Mutating a nanobody against MJ0448

The target is MJ0448, an uncharacterized protein from the archaeon Methanocaldococcus jannaschii. The site considered here consists of loops and neighbouring helices that present aromatic, polar and charged side chains.

Target sequence: MIKILVDNTAYKKFFAQHGFSALIEINNKRILFDAGQNSITLRENLRLFNEKEGFDYIVLSHGHYDHCDGLKYVIENDLINGKVIAHKDAFLDKYAGNRYIGIDEEIKEYLLKKADLEIIEEPYKIDKDIIVSGYVPREYEYEMEEFQCIKDGKRVKDEVNDDMFLIAKGILITGCSHSGIINVVEYGKKLSEIKGVLGGFHLVGVSDNYLNRIVDYFKSQDFWIMPMHCTGFKALTKLSQLNNFVYGHVGKIIGI

Starting nanobody: QVQLVESGGGMVQPGGSLRLSCAASGFTFDDYGMSWVRRAPGKGPEWVSYISWSGGSTSYADSVKGRFTISRDNAKNTLYLQMNSLKPEDTALYYCARDEIYFESGFDYWGQGTQVTVSS

Modelled complex:
Amino acid sequence: MIKILVDNTAYKKFFAQHGFSALIEINNKRILFDAGQNSITLRENLRLFNEKEGFDYIVLSHGHYDHCDGLKYVIENDLINGKVIAHKDAFLDKYAGNRYIGIDEEIKEYLLKKADLEIIEEPYKIDKDIIVSGYVPREYEYEMEEFQCIKDGKRVKDEVNDDMFLIAKGILITGCSHSGIINVVEYGKKLSEIKGVLGGFHLVGVSDNYLNRIVDYFKSQDFWIMPMHCTGFKALTKLSQLNNFVYGHVGKIIGI
Amino acid sequence: QVQLVESGGGMVQPGGSLRLSCAASGFTFDDYGMSWVRRAPGKGPEWVSYISWSGGSTSYADSVKGRFTISRDNAKNTLYLQMNSLKPEDTALYYCARDEIYFESGFDYWGQGTQVTVSS
Repeated sequence: MIKILVDNTAYKKFFAQHGFSALIEINNKRILFDAGQNSITLRENLRLFNEKEGFDYIVLSHGHYDHCDGLKYVIENDLINGKVIAHKDAFLDKYAGNRYIGIDEEIKEYLLKKADLEIIEEPYKIDKDIIVSGYVPREYEYEMEEFQCIKDGKRVKDEVNDDMFLIAKGILITGCSHSGIINVVEYGKKLSEIKGVLGGFHLVGVSDNYLNRIVDYFKSQDFWIMPMHCTGFKALTKLSQLNNFVYGHVGKIIGI
Repeated sequence: QVQLVESGGGMVQPGGSLRLSCAASGFTFDDYGMSWVRRAPGKGPEWVSYISWSGGSTSYADSVKGRFTISRDNAKNTLYLQMNSLKPEDTALYYCARDEIYFESGFDYWGQGTQVTVSS
């Protein structure tokens, strides 16, 4: 079972916020994929789902505040029962222009010093049905927002090498797809069969030519898509016309 | 484990009144909106009324508006339907349902139902 805990759109009683989080519950494992932007939204949406238990795994799709800073709630309430899985670059100081967009410093310090942190670069198998991608190869052309990070004391371009996805029983879950959504899906196909793709496709602000290519790509696929979060309104208006489109929001439950 | 148990049905003459109750257990009742749904003989399910998790918002099907009042007591984990000015066409099996944001239905749990029969 997959529950959408945080998204820019919410249904009925749930709270919307810029960010992403999903709860995955299979094979007696509770996996939190991202935690959204803040404690209040994550706490209240978990409460509204009547979800009270801790998490056996926490997977960070990448090191941006709108995916990680809801971990403040998780940490303060002792809800980490096992491992935190991330790429090492998730913990870099990250910027969009002059604005800091990385993980909150107190959360970063906790994860690095106190958590059972599993740093990965290669595919990581939680069990027979659950794979975390690790680094996503950039084999297809894509458009990406310009980000920066601090490496070895220097401000450099951030390629977001920490962008990762999770596959649970053929459902691919992505935070923002900063590797490019085609790269995410095509690498996911090498790791597992794909029945559906959900999360942020990061198509906000992309060229019309690239957007049309993305629409054509998904039109030819035999799996459903649930684009959310950073996908963007213009992209959603086009993708929603596809026969395999599913509307996503906080409160959505996907059976697996 | 989620349970919804309806009660308060029975036989009543046209123009009469009944009050239905739904006892909820196995979940945090005030986290969910609740609905009444009815099934008349030989017909499919018909939504009757909705109440938000706090009780601050209510809505009614046109067929019952002005005659039925939905309410809830969150301290007692109980949903209510006050039915006044009952008509023969109100004869149905009445269910309470937990409102859930679900891809296909909008409701995830249902009670066993309580029978309401309006006849002279």

Residues are numbered sequentially along each chain, not by an antibody scheme. Nothing here has been measured: all structures and outcomes are computed predictions. Each mutant is made from, and compared with, the best design so far, called the reference. The first reference is the starting nanobody, which has no reliable placement on the target.

What happens on mutating phenylalanine 103 to tyrosine in the binder's CDR3, where the old ring has no assignable contacts? The mutant is predicted to bind as poorly as the reference. Adding a hydroxyl to the ring leaves the binding mode undefined.

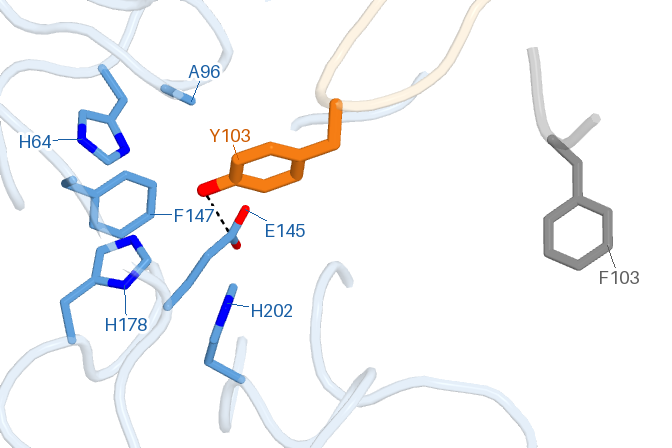
Phenylalanine 103 to tyrosine near target His64, Glu145 and Phe147, with the old side chain gray, the new one orange and target residues blue. These views use one predicted model apiece and draw its polar contacts as dashes; some don't hold up in repeat predictions, and the text doesn't count them.

What about threonine 28 to glutamate in CDR1 with tyrosine 102 to tryptophan in CDR3, neither having a known partner? Predicted binding is equally poor. Even with an added charge and a larger ring, the nanobody cannot be placed with confidence.

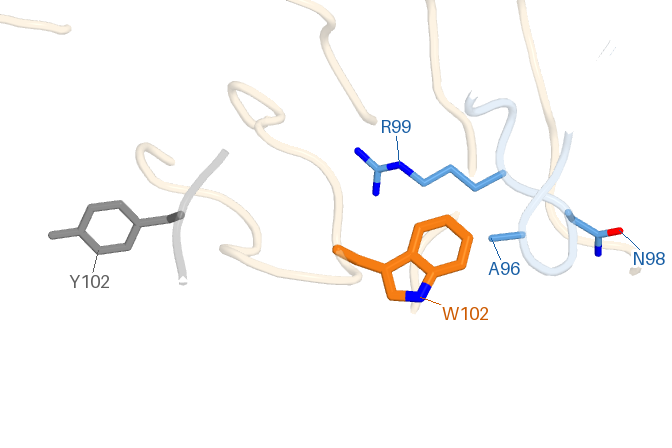
Tyrosine 102 to tryptophan, with target Ala96, Asn98 and Arg99.

How does threonine 28 to glutamate fare alongside aspartate 99 to glutamine and phenylalanine 103 to tryptophan, at CDR3 positions that also lack defined contacts? Predicted binding is unchanged, and there is no trustworthy interface to interpret.

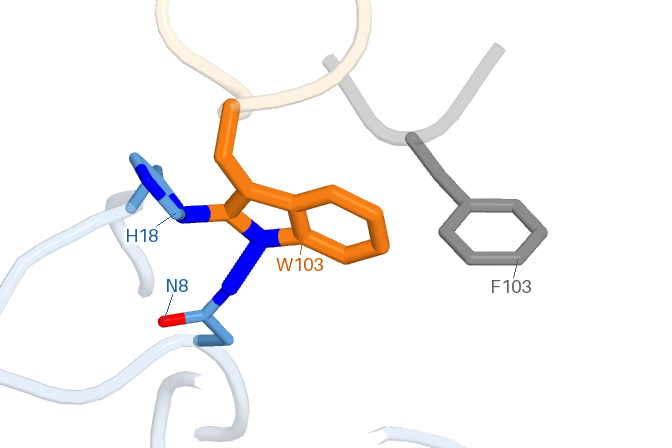
Phenylalanine 103 to tryptophan, with target Asn8 and His18.

What follows from glycine 33 to arginine in CDR1, tyrosine 50 to valine in CDR2 and isoleucine 101 to threonine in CDR3, again without established partners? This mutant is predicted to bind no better, and its position remains uncertain. The starting nanobody stays the reference.

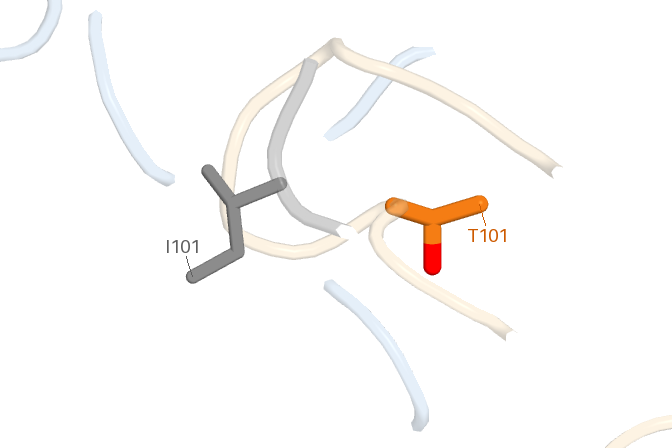
Isoleucine 101 to threonine, with no target residue near enough to draw.

What if threonine 28 to glutamate, isoleucine 101 to threonine and tyrosine 102 to tryptophan are combined in the unplaced nanobody? The combination is predicted to boost binding greatly and becomes the reference. Binder Glu28 rests against target Ile40, and binder Thr101 against target His18. Binder Trp102 lies among target Tyr65, Ala96, Arg99, Ile101, Glu145 and Phe147, with a backbone hydrogen bond to that tyrosine.

This mutant differs from the second only by Thr101, so threonine is decisive in this setting, although it does not suffice in the fourth. Its smaller, polar side chain may fit beside the histidine and let the broad tryptophan ring settle.

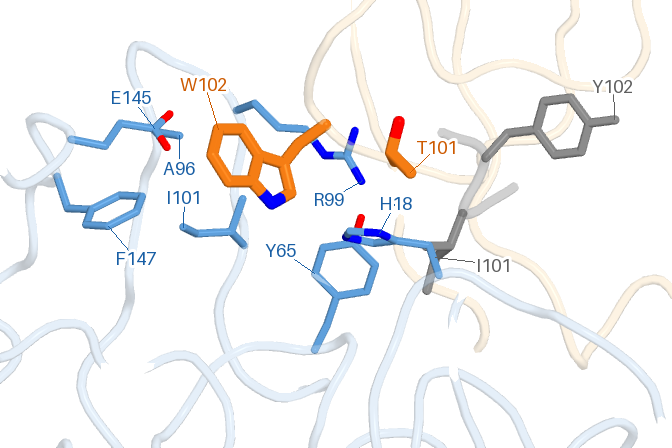
Tyrosine 102 to tryptophan and isoleucine 101 to threonine, with target His18, Tyr65, Arg99 and Phe147.

In CDR2, binder Trp53 lies against target Asp69, Lys72, Asp104, Glu106 and Ile107, and binder Thr58 grazes target Tyr100. In CDR3, binder Asp99 forms a salt bridge with target Arg99. What comes of tryptophan 53 to asparagine, threonine 58 to glutamate and aspartate 99 to tryptophan? The mutant is predicted to bind far worse and loses its defined placement. Removing a large packing surface and a charge pair are both plausible causes, but their effects cannot be separated.

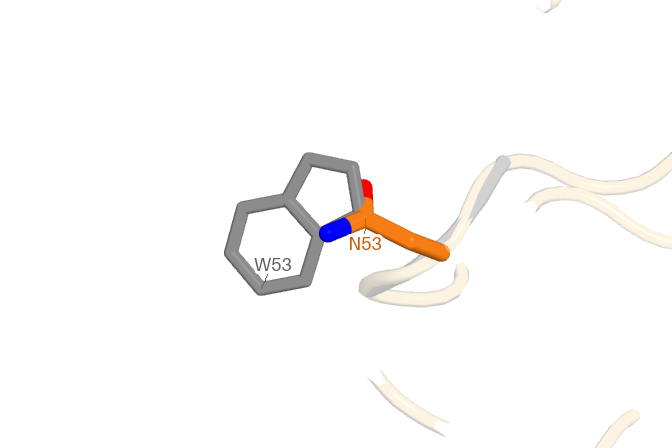
Tryptophan 53 to asparagine, with no target residue within drawing range.

Binder Gly33 has no steady partner, while binder Tyr50 touches target Arg99 and Tyr100. The binder's framework Lys65 sits near the similarly charged target Arg155, and binder Phe103 meets target His18. What is the effect of glycine 33 to tryptophan, tyrosine 50 to valine, lysine 65 to glutamate and phenylalanine 103 to histidine? The mutant is predicted to bind better, and all four mutations carry forward.

Binder Trp33 packs against target Tyr65 and Tyr100 and hydrogen bonds to target Asp69. The valine keeps contact with target Arg99, the histidine hydrogen bonds to target Glu145, and the glutamate has no lasting contact. Binder Asp31 and Ser52 now touch target Asn38 and Asp104, respectively, and binder Trp53 gains a hydrogen bond to target Asp69. Shrinking position 50 may make room for bulk at 33, and losing the lysine may ease repulsion, but no single mutation can be credited.

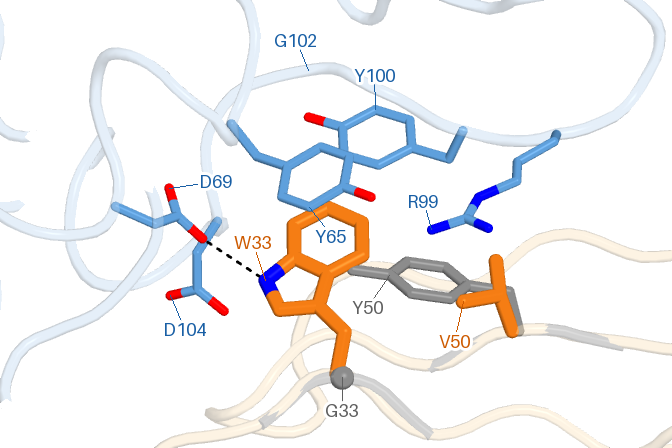
Glycine 33 to tryptophan and tyrosine 50 to valine, with target Tyr65, Asp69, Arg99 and Tyr100.

Binder Gly55 in CDR2 brushes target Asp104. In CDR3, binder Glu100 makes a backbone hydrogen bond to target Gln37, and binder Glu104 just reaches target Val204. How do glycine 55 to lysine, glutamate 100 to valine and glutamate 104 to methionine fare? They are predicted to diminish binding sharply, leaving no dependable placement. The few old contacts do not explain so large an effect, though replacing a flexible glycine or two charges could reshape the loops.

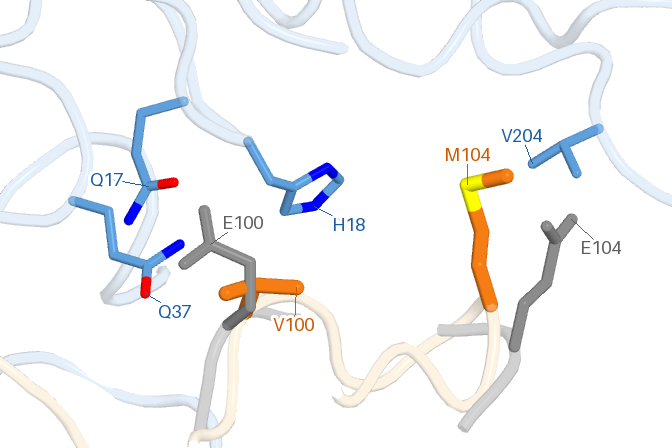
Glutamate 100 to valine and glutamate 104 to methionine, with target Gln17, His18, Gln37 and Val204.

Binder Trp33 contacts two target tyrosines and target Asp69, while binder Val50 and His103 meet target Arg99 and Glu145, respectively. What about tryptophan 33 to lysine, valine 50 to arginine and histidine 103 to tyrosine? This mutant is predicted to bind much worse, and its orientation is unresolved. Two new positive charges near target Arg99 may be repelled just as the tryptophan's packing is lost.

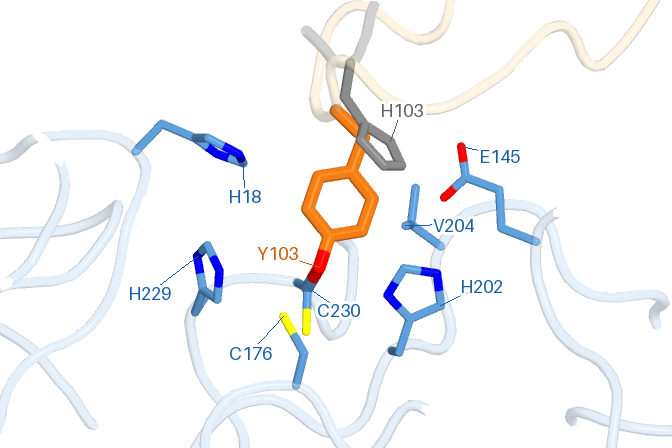
Histidine 103 to tyrosine, with target His18, Glu145, His202 and Val204.

From the same reference, with binder Glu100 bonded to target Gln37, what results from tryptophan 33 to arginine, glutamate 100 to glutamine and histidine 103 to tyrosine? The set is predicted to diminish binding greatly. Binder Arg33 leans on target Tyr65 and hydrogen bonds to the backbone of target Tyr100, but lies near the positive target Arg99. The glutamine retains the backbone bond, and binder Tyr103 trades target Glu145 for target His18 and His202.

Binder Thr101 gains a backbone bond to target Arg99, while binder Asp31, Val50 and Trp53 each lose an interaction. Those losses, or the added net positive charge, may be responsible.

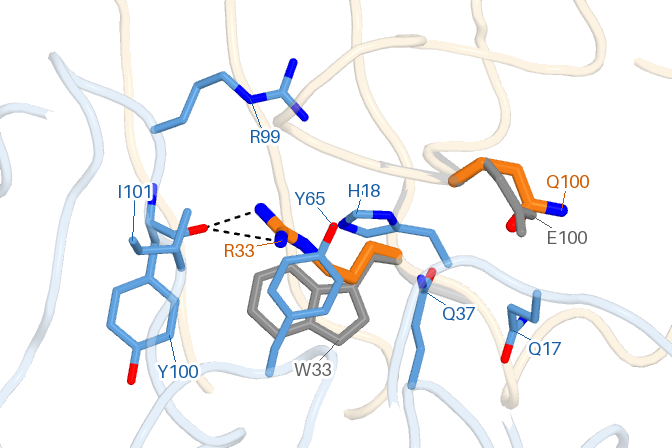
Tryptophan 33 to arginine and glutamate 100 to glutamine, with target His18, Gln37, Tyr65, Arg99 and Tyr100.

What if tryptophan 33 to arginine is paired with threonine 58 to phenylalanine, where the threonine only skims target Tyr100? The mutant is predicted to bind about as well as the reference, which is retained. The arginine makes the contacts just described, and the phenylalanine still only skims the tyrosine. Binder Ser59 gains contact with target Tyr95, while binder Val50 leaves target Arg99 and binder Trp53 loses its hydrogen bond. Gains and losses may roughly cancel.

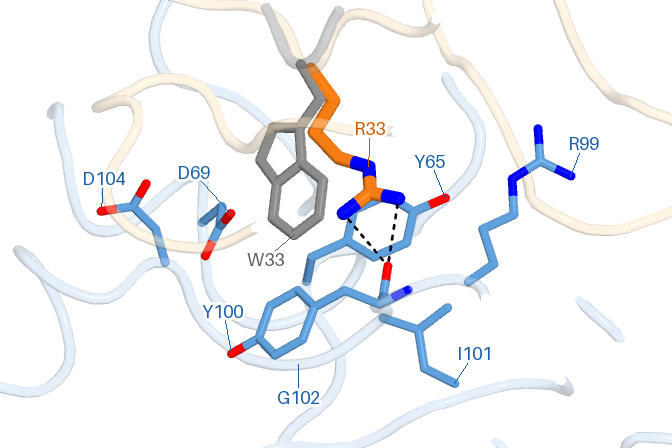
Tryptophan 33 to arginine, with target Tyr65, Asp69, Arg99 and Tyr100.

With the same old contacts at stake, how do tryptophan 33 to arginine, threonine 58 to lysine and histidine 103 to tyrosine fare? This mutant is predicted to bind better and becomes the reference. The arginine sits as before, the lysine lightly touches target Tyr100, and binder Tyr103 rests on target His18 and Val204. Binder Glu100 and Thr101 gain backbone hydrogen bonds to target Tyr65 and Arg99, respectively. Binder Ser59 shifts from target Arg99 to Tyr95, and binder Trp53 again loses its hydrogen bond.

The much poorer glutamine mutant also carries Arg33 and Tyr103, so the difference lies in keeping Glu100, adding Lys58, or both. A better seated CDR3 is one plausible reason.

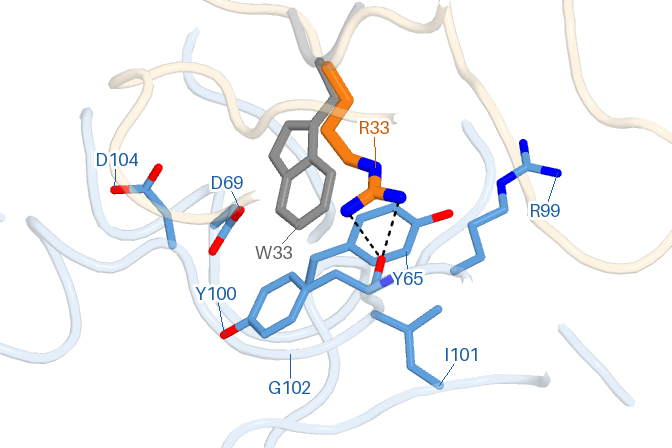
Tryptophan 33 to arginine, among target Tyr65, Arg99, Tyr100 and Asp104.

Binder Lys58 scarcely meets target Tyr100, binder Arg98 in CDR3 has no steady target partner, and binder Tyr103 contacts target His18 and Val204. What follows from lysine 58 to tryptophan, arginine 98 to lysine and tyrosine 103 to histidine? The mutant is predicted to bind far worse and cannot be reliably placed. The contacts offer no clear explanation. An earlier reference accommodates His103, so bulk at 58 or lost loop support at 98 may contribute.

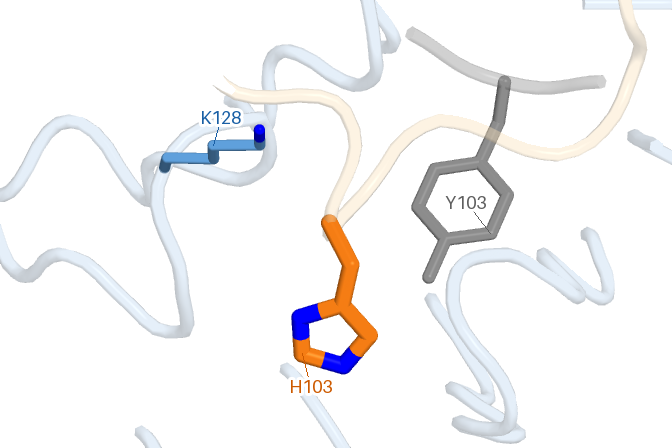
Tyrosine 103 to histidine, with target Lys128.

Binder Trp102 touches target Tyr65, Asp66, Ala96, Arg99, Ile101 and Phe147 and hydrogen bonds to target Glu145. What does tryptophan 102 to arginine do alone? It is predicted to diminish binding severely, and no dependable placement remains. Arginine probably cannot reproduce the ring's broad packing, and it would bring positive charge beside target Arg99.

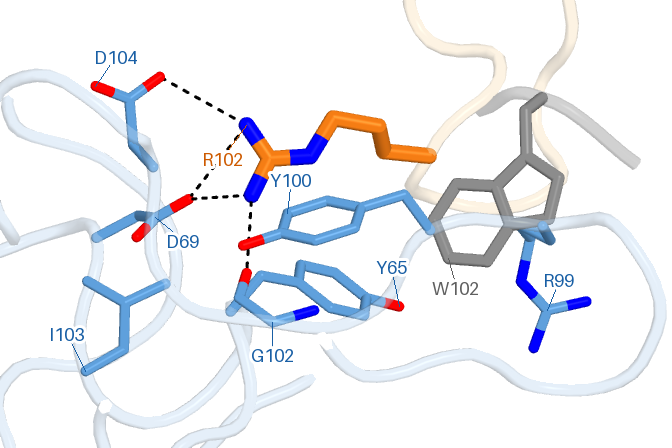
Tryptophan 102 to arginine, with target Tyr65, Asp69, Arg99 and Tyr100.

The best design is therefore the reference with Arg33, Lys58 and Tyr103, which also retains Glu28, Val50, Glu65, Thr101 and Trp102. It is predicted to bind far better than the start, through a confidently modelled interface.

Final nanobody: QVQLVESGGGMVQPGGSLRLSCAASGFEFDDYRMSWVRRAPGKGPEWVSVISWSGGSKSYADSVEGRFTISRDNAKNTLYLQMNSLKPEDTALYYCARDETWYESGFDYWGQGTQVTVSS

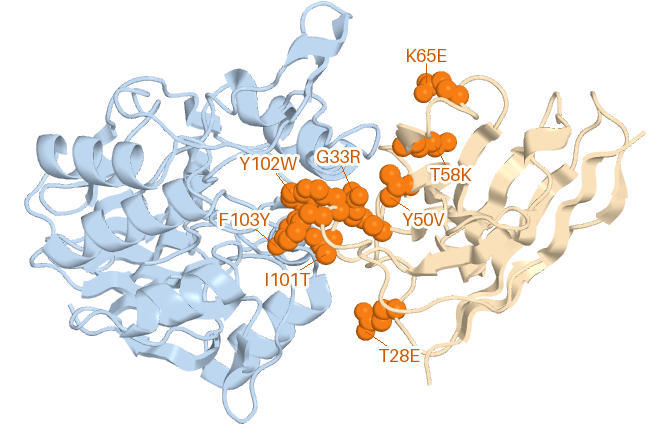
The final complex, with the target pale blue, the binder pale orange and side chains that differ from the start as orange spheres.

The predictions favor a CDR3 with a large aromatic at 102, packed among target Tyr65, Arg99 and Phe147, and a small polar residue at 101 beside target His18. These two positions have the most direct evidence. Combined mutations also suggest keeping binder Asp99 paired with target Arg99, binder Glu100 beside target His18, and binder Trp53 against the target's helices.

Around this core, binder Glu28 pairs with target Arg43, binder Asp30 and Asp31 pair with target Lys72, and CDR2 serines hydrogen bond to target Asp104. Depending on the accompanying residues, the binder accommodates tryptophan or arginine at 33 with valine at 50, and several aromatic rings at 103. The predictions disfavor arginine at 102 and, less certainly, positive charges at both 33 and 50, a small residue at 53, or loss of the acidic side chains in CDR3.